# Mutating a helical minibinder against the adenylyltransferase MntA

The target was the protein adenylyltransferase MntA from Aphanizomenon flos-aquae.

Target sequence: MQDKIPTIAELRELSLRLLTKIPYLKMLVLFGSRATGNINANSDWDFAVLYDEEKYNLYIQNNPLAAFVIPGILGEIFKINSDKIDIVELNHCSKLIAHFVARDGKVLYEEPGDEFDKFQQRVLLSNTEIKKIEKTKLENIENFLQRWGV

Starting binder, 77 residues: FSRRTRELRRMFDRANYPALSDLADEVMDEILRLAGELAVLEARGEDPERRREIREDLREASRILQETKERMERLRQ

This is the structural model for those sequences.
């Protein structure tokens, strides 16, 4: 890996090469600290992927470990340390994660047809919905700690 | 500490806000697993060294969950 950190524009340009290795990819989004600009030297690379489910299911029949090699593929193409890459599959993620990817993410690749806009419309939560999810989660954690914590 | 407990601590150290919510679920699952194993060993009067190790892991996992809750409270929009 090099000590140079690729820019968003460079990532978008390099993302054009991804379909050769990930033919079922519908969308790739950078999110987290590197998308918002709150970067330090040890910041992880948070990528979210959206797969075409039908193509993915056909692809894995002959490539059963396909999902496990994605960080390596991104690291090779983007020339970043794959040990620092975290992948979220948008096909199967929590509502809160999906919301923050949609709110803060920078799209690097999408199929024609406004995939990121469609994703945002599908997953963005209101502030009221977010606060309810957070409150419920915090209450559940507190109750759990009272019952099980030591 | 066990390998899983050390892994959870590392995940906490690296987590950003949305990841903390998912991490809390993982820590709660691990606490339940450890508590279940401890309960079986205590009921049978078996393996006092392993029971002590599980209690130490439970204390650390509980600290991780408490710290996760506290960080989530600080980072709310």
């Amino acid at each position: 890996m090099q000590d140079k950190i690729p820019t968003i524009a460079e990532l978008r340009e390099l993302s054009l090469r991804l379909l050769t290795k990930i033919p079922y990819l519908k969308m790739l989004v950078l999110f987290g600290s590197r998308a918002t600009g709150n970067i330090n030297a040890n910041s992880d690379w948070d990528f979210a992927v959206l797969y075409d489910e039908e193509k993915y299911n056909l692809y894995i029949q002959n490539n059963p470990l396909a999902a496990f090699v994605i960080p390596g593929i991104l690291g090779e193409i983007f020339k970043i340390n794959s040990d620092k890459i975290d992948i979220v599959e948008l096909n199967h993620c929590s509502k809160l994660i999906a919301h923050f990817v949609a709110r803060d993410g920078k799209v690097l690749y999408e199929e024609p047809g406004d995939e990121f806009d469609k994703f945002q419309q599908r997953v963005l939560l209101s502030n009221t919905e977010i606060k309810k999810i957070e409150k419920t989660k915090l209450e559940n954690i507190e109750n759990f700690l009272q019952r099980w914590g030591v | 500490f066990s390998r899983r407990t050390r892994e959870l601590r590392r995940m906490f150290d690296r987590a950003n806000y949305p990841a903390l919510s998912d991490l809390a679920d993982e820590v709660m699952d691990e606490i339940l697993r450890l508590a279940g194993e401890l309960a079986v060993l205590e009921a049978r009067g078996e393996d006092p060294e392993r029971r002590r190790e599980i209690r130490e892991d439970l204390r650390e996992a509980s600290r991780i969950l408490q710290e996760t809750k506290e960080r989530m409270e600080r980072l709310r929009q």

The site centred on the target's C-terminal helix, where hydrophobic Leu138, Ile141, Phe144, Leu145 and Trp148 lay beside charged Glu134, Lys137 and Glu142. The binder's second and third helices ran along this surface. Binder Tyr17 and Pro18 covered a patch formed by target Ile97 and Phe100, and binder Arg14 paired with target Asp44.

All structures and effects on binding described here were computed, not measured. Each step was compared with the reference, the best design up to that point.

## Step 1: Ala19Lys + Ala35Arg + Arg55Lys

Versus the starting design, this triple mutant was predicted to bind better and became the reference. On the second helix, Ala19 had only grazed target Ile97, whereas lysine formed salt bridges with target Asp46 and Asp86. Arg35 kept alanine's contact with target Trp148 and added hydrogen bonds to the backbone of Trp148 and Gly149. Position 55 made no lasting contact. Either set of polar interactions could have helped.

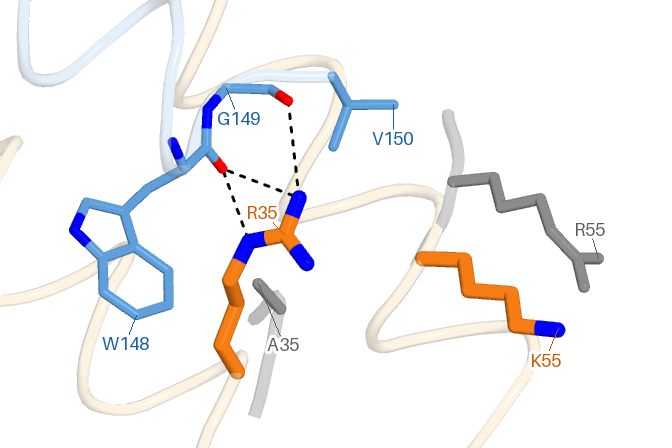
Ala35Arg and Arg55Lys are shown with target Trp148, Gly149 and Val150, with old side chains gray, new ones orange and target residues blue. Only one of the repeated predictions is pictured each time, with dashes for its possible hydrogen bonds; the text counts only contacts that most of the models share.

## Step 2: Asp13Glu + Leu32Glu + Ser62Lys

These mutations brought essentially no predicted change and were set aside. On the third helix, Lys62 traded serine's hydrogen bond to the target's Val150 backbone for wider packing. Glu32 lost leucine's contact with target Trp148, and Arg35 lost its hydrogen bonds, so gains and losses may have cancelled. Position 13 stayed off the interface.

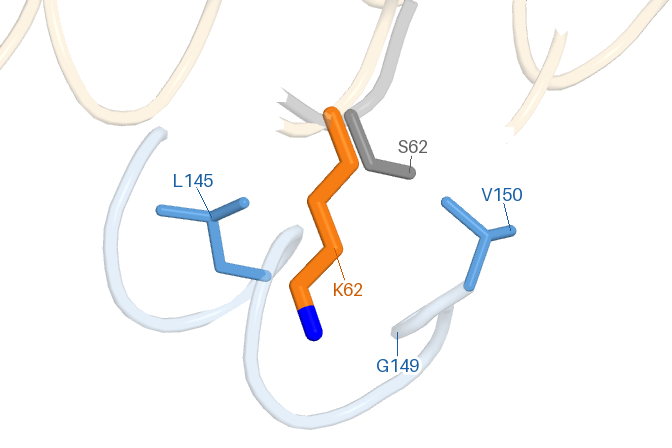
Ser62Lys is shown with target Leu145, Gly149 and Val150.

## Step 3: Asp22Ile + Met28Leu + Ile31Leu + Ser62Tyr

Bearing these mutations, the binder was predicted to bind far less strongly, and the reference stood. Ile22 exchanged a hydrogen bond to target Ser94 for packing against Ile97. Leu28 lacked methionine's contact with target Ile141, which binder Ala24 also lost. Leu31 kept the same partners and Tyr62 gained some, so uncovering the hydrophobic Ile141 was one plausible cost.

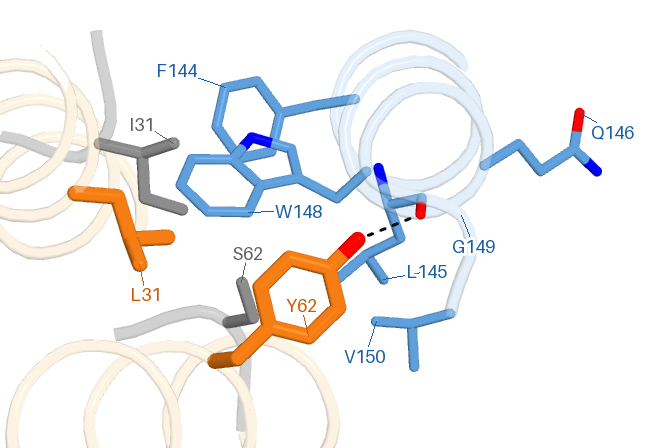
Ser62Tyr and Ile31Leu are shown with target Phe144, Leu145, Trp148 and Val150.

## Step 4: Ser21Phe + Glu30Tyr + Glu56Asp + Ser62Lys

Against the reference, this variant bound better in the model and was carried forward. Ser21, on the second helix, had scarcely reached the target. Phenylalanine lay against target Leu96, Glu134 and Lys137, whose aliphatic portions can cradle a ring. Positions 30 and 56 made no lasting contact, and Lys62 had already appeared in a neutral combination, leaving Phe21 the likeliest contributor, although it was not tested alone.

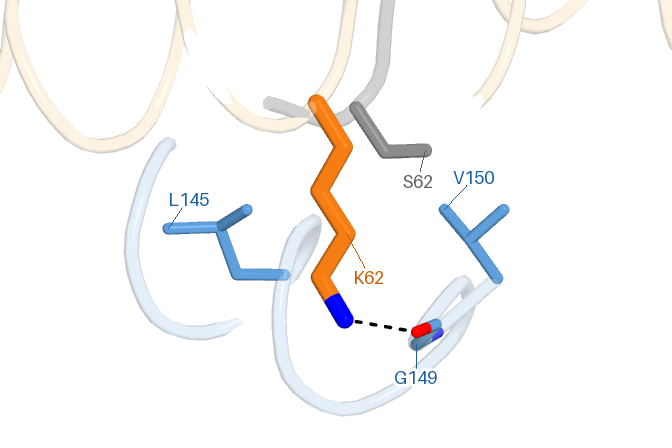
Ser62Lys appears beside target Leu145, Gly149 and Val150.

## Step 5: Leu32Asp + Arg35Tyr + Pro48Arg

This set left predicted binding about level and was not kept. Asp32 still touched target Phe144 but replaced leucine's packing against Trp148 with a hydrogen bond. Tyr35 rested on that tryptophan as arginine had, and position 48 lay outside the interface. This end of the second helix appeared to accept varied chemistry.

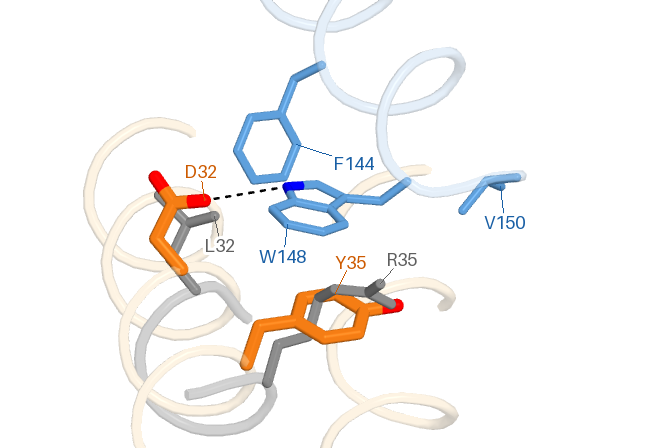
Leu32Asp and Arg35Tyr are shown with target Phe144, Trp148 and Val150.

## Step 6: Asp13Tyr + Leu32Met + Pro48Gln + Thr68Ile

With these mutations, the binder held the target with much the same computed strength, so the reference remained. Met32 reproduced leucine's contacts with target Phe144 and Trp148, as suits a conservative exchange. Tyr13 only brushed target Asn42, and positions 48 and 68 had no steady partner.

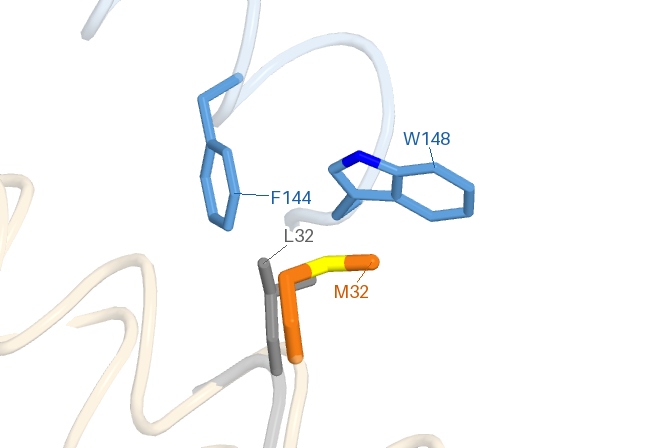
Leu32Met is shown with target Phe144 and Trp148.

## Step 7: Arg14Glu + Pro18Val + Met28Phe + Leu65Tyr

Relative to the reference, this variant was predicted to bind far worse and was discarded. On the first helix, Glu14 replaced the salt bridge to target Asp44 with a pairing of like charges. Val18 lost proline's contact with target Leu96, Phe28 lost methionine's with target Ile141, and Tyr65 retained leucine's partners. Repulsion and poorer packing may both have contributed.

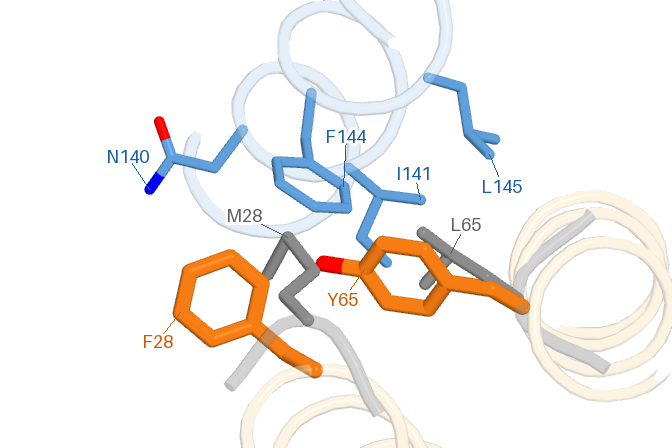
Leu65Tyr and Met28Phe are shown with target Ile141, Phe144 and Leu145.

## Step 8: Val40Glu + Arg51Ile + Thr68Ile + Met72Ile

This combination gave a slight predicted improvement and became the reference. Of the four positions, only 72, on the third helix, touched the target. Methionine had spanned target Lys137, Leu138 and Ile141, while isoleucine met Leu138 alone. Binder Lys69 gained packing against target Leu145, but the contacts did not clearly explain the gain.

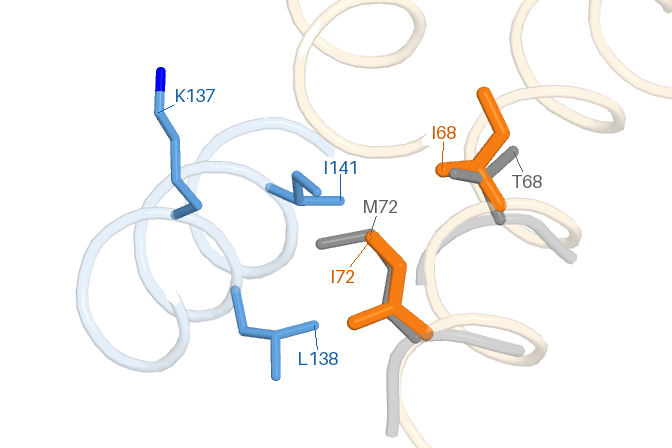
Met72Ile and Thr68Ile are shown with target Lys137, Leu138 and Ile141.

## Step 9: Phe21Val + Ile31Val + Lys69Glu

Carrying these mutations, the binder was expected to bind less strongly and was dropped. The smaller Val21 no longer reached target Glu134, while Val31 stayed on target Phe144. Glu69 gave up lysine's packing against target Glu142 and Leu145 and put a negative charge near that glutamate. Reduced burial and repulsion were both plausible causes.

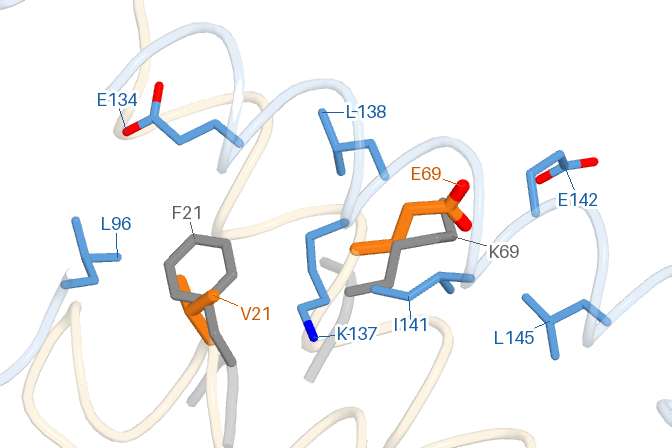
Lys69Glu and Phe21Val are shown with target Leu96, Glu134, Lys137, Ile141, Glu142 and Leu145.

## Step 10: Asp25Glu + Met28Val + Ile72Tyr + Arg76Phe

Versus the reference, this mutant bound far worse in the model and was rejected. Glu25 preserved the salt bridge to target Lys137, and Tyr72 remained on target Leu138, which Phe76 left for Glu134. Val28 failed to reach target Ile141. Short, β-branched valine may have suited this helical position poorly, though its effect was not isolated.

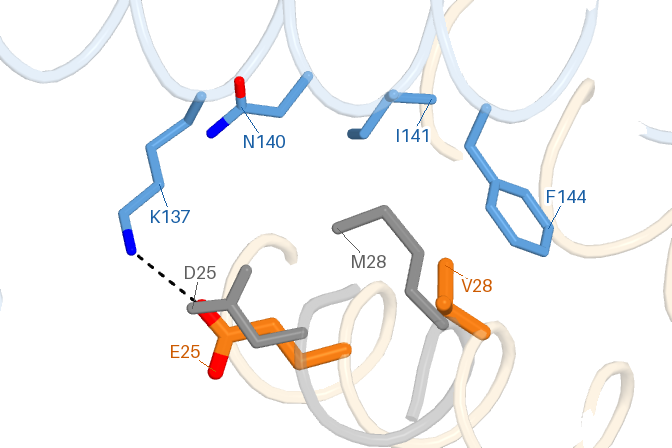
Met28Val and Asp25Glu are shown with target Lys137, Ile141 and Phe144.

## Step 11: Phe21Val + Met28Glu + Ile31Trp + Lys62Phe

This set was a predicted regression and was not adopted. Val21 again lost target Glu134, and Glu28 lost target Ile141 while placing a carboxylate against Phe144. Trp31 and Phe62 both added packing against target Trp148, but aromatic bulk at the end of the site apparently could not offset losses nearer its centre.

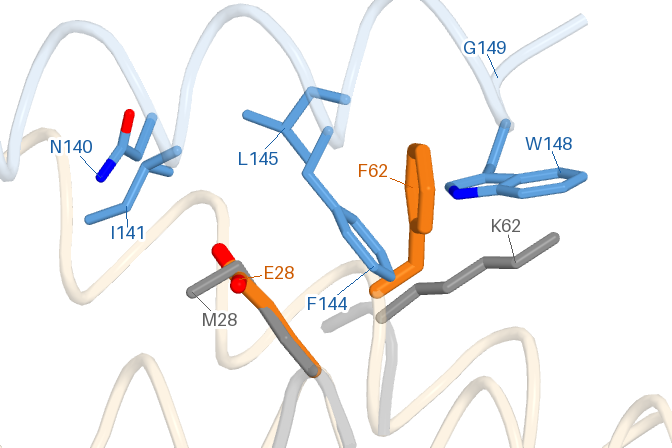
Lys62Phe and Met28Glu are shown with target Ile141, Phe144, Leu145 and Trp148.

## Step 12: Thr5Val + Lys19Ala + Tyr30Asp + Ala61Leu

Bearing these mutations, the binder had roughly unchanged predicted affinity, and the reference was retained. Ala19 gave up the salt bridges to target Asp46 and Asp86, and the other three positions made no lasting contact. Binder Arg14 picked up Asp86, so either it compensated or lysine's bridges mattered less than step 1 had suggested.

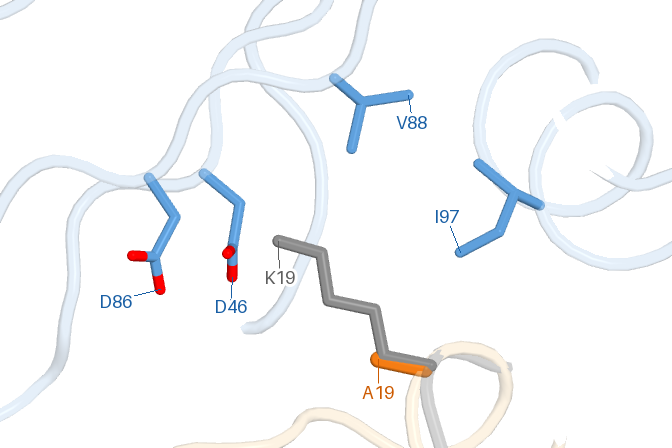
Lys19Ala is shown with target Asp46, Asp86, Val88 and Ile97.

## Step 13: Asn16Asp + Leu32Lys + Leu65Val

Compared with the reference, this variant was computed to bind worse and was set aside. In a binder loop, Asn16 had hydrogen-bonded to target Asp46; aspartate brought a like charge there and bonded instead to the backbone of target Ser33. Val65 kept target Leu145 but lost Ile141 and Phe144, and Lys32 lost target Trp148. That last loss had been tolerated in step 2, pointing more toward positions 16 and 65.

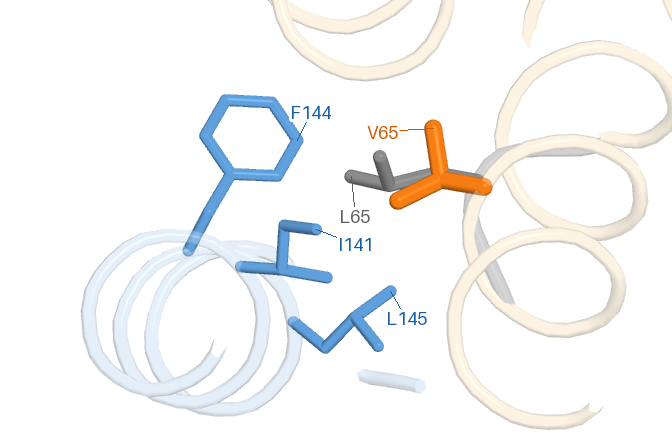
Leu65Val is shown with target Ile141, Phe144 and Leu145.

## Step 14: Pro18Leu + Met28Phe + Lys62Thr + Leu65Val

These mutations produced a large predicted regression and were discarded. Leu18 lost target Leu96, Val65 again touched only target Leu145, and Thr62 merely skimmed the target's C-terminus. Binder Arg14 also left target Asp44 for Asp86. Phe28 this time kept both target Ile141 and Phe144, so a lost contact at position 28 could not explain every setback involving it.

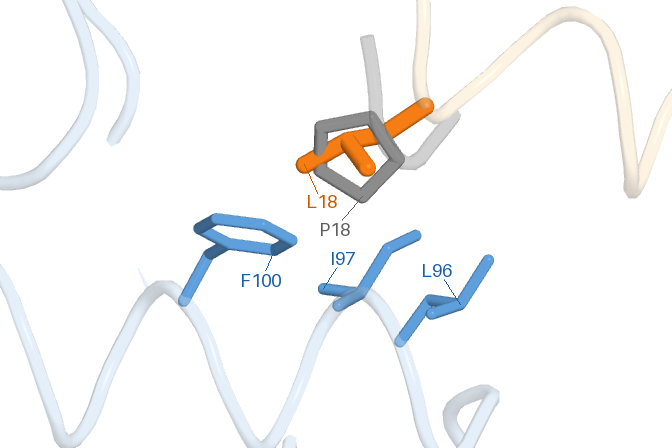
Pro18Leu is shown with target Leu96, Ile97 and Phe100.

## Step 15: Phe1His + Lys19Ala + Arg35Tyr + Lys62Thr

With this set, the binder bound with about the same modelled strength, and the reference stayed. Removing Lys19 again coincided with binder Arg14 bridging to target Asp86. Tyr35 supplied a hydrogen bond to the target's Trp148 backbone, as Lys62 had, while Thr62 bonded to the backbone of target Val150. Position 1 made no steady contact. These peripheral polar interactions seemed interchangeable.

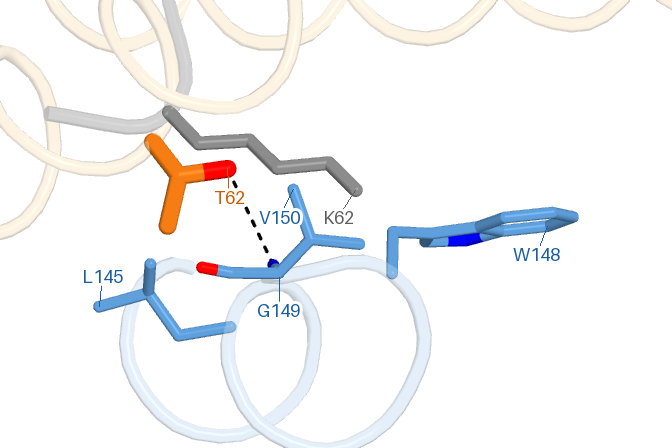
Lys62Thr is shown with target Leu145, Trp148, Gly149 and Val150.

## Step 16: Asp25Glu + Leu32Glu + Arg35His + Ala43Ser

This combination made no appreciable predicted difference and was not kept. Glu25 maintained the salt bridge to target Lys137, and His35 stayed against target Trp148. Glu32 exchanged packing on that tryptophan for a salt bridge to target Arg147, perhaps an even trade. Position 43 remained clear of the target.

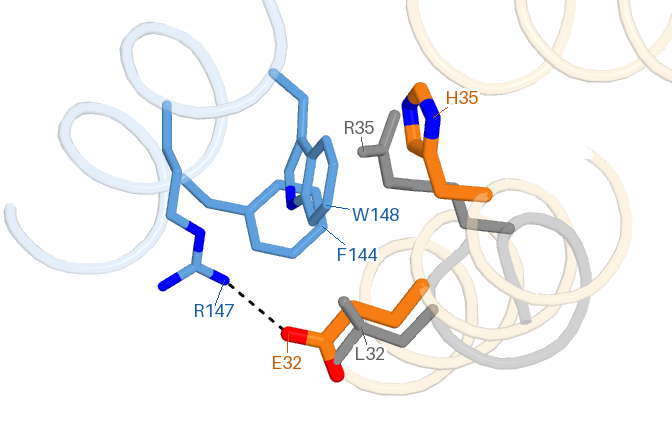
Leu32Glu and Arg35His are shown with target Phe144, Arg147 and Trp148.

## The final design and what the predictions favored

The best design arose in step 8, combined the mutations of steps 1, 4 and 8, and was predicted to bind far better than the starting binder, with a confidently modelled interface.

Final sequence: FSRRTRELRRMFDRANYPKLFDLADEVMDYILRLRGELAELEARGEDPERIREIKDDLREAKRILQEIKERIERLRQ

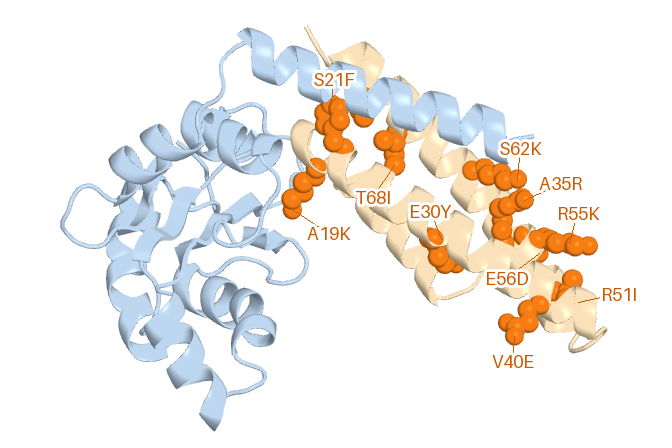
The whole final complex is shown with the target pale blue, the binder pale orange and side chains that differ from the start as orange spheres.

Because mutations came in groups, preferences at single positions remained inferences. The predictions chiefly favored fitted hydrophobic cover for target Ile141, Phe144 and Leu145, supplied by the binder's flexible Met28 and aliphatic Leu65. They also favored compact Pro18 against target Leu96, Ile97 and Phe100, and aromatic Phe21 between target Leu96, Glu134 and Lys137. Every variant that replaced one of these four binder residues had weaker predicted binding.

Around this core, the favored designs offered complementary polar groups: binder Arg14 for target Asp44, neutral Asn16 for target Asp46, and an acid at position 25 for target Lys137. Binder positions 19, 32, 35 and 62 tolerated several kinds of side chain. The predictions argued against shortening or enlarging the side chains at 28 and 65, placing a charge at 28, and introducing acids at 14, 16 or 69, where they faced the target's own carboxylates.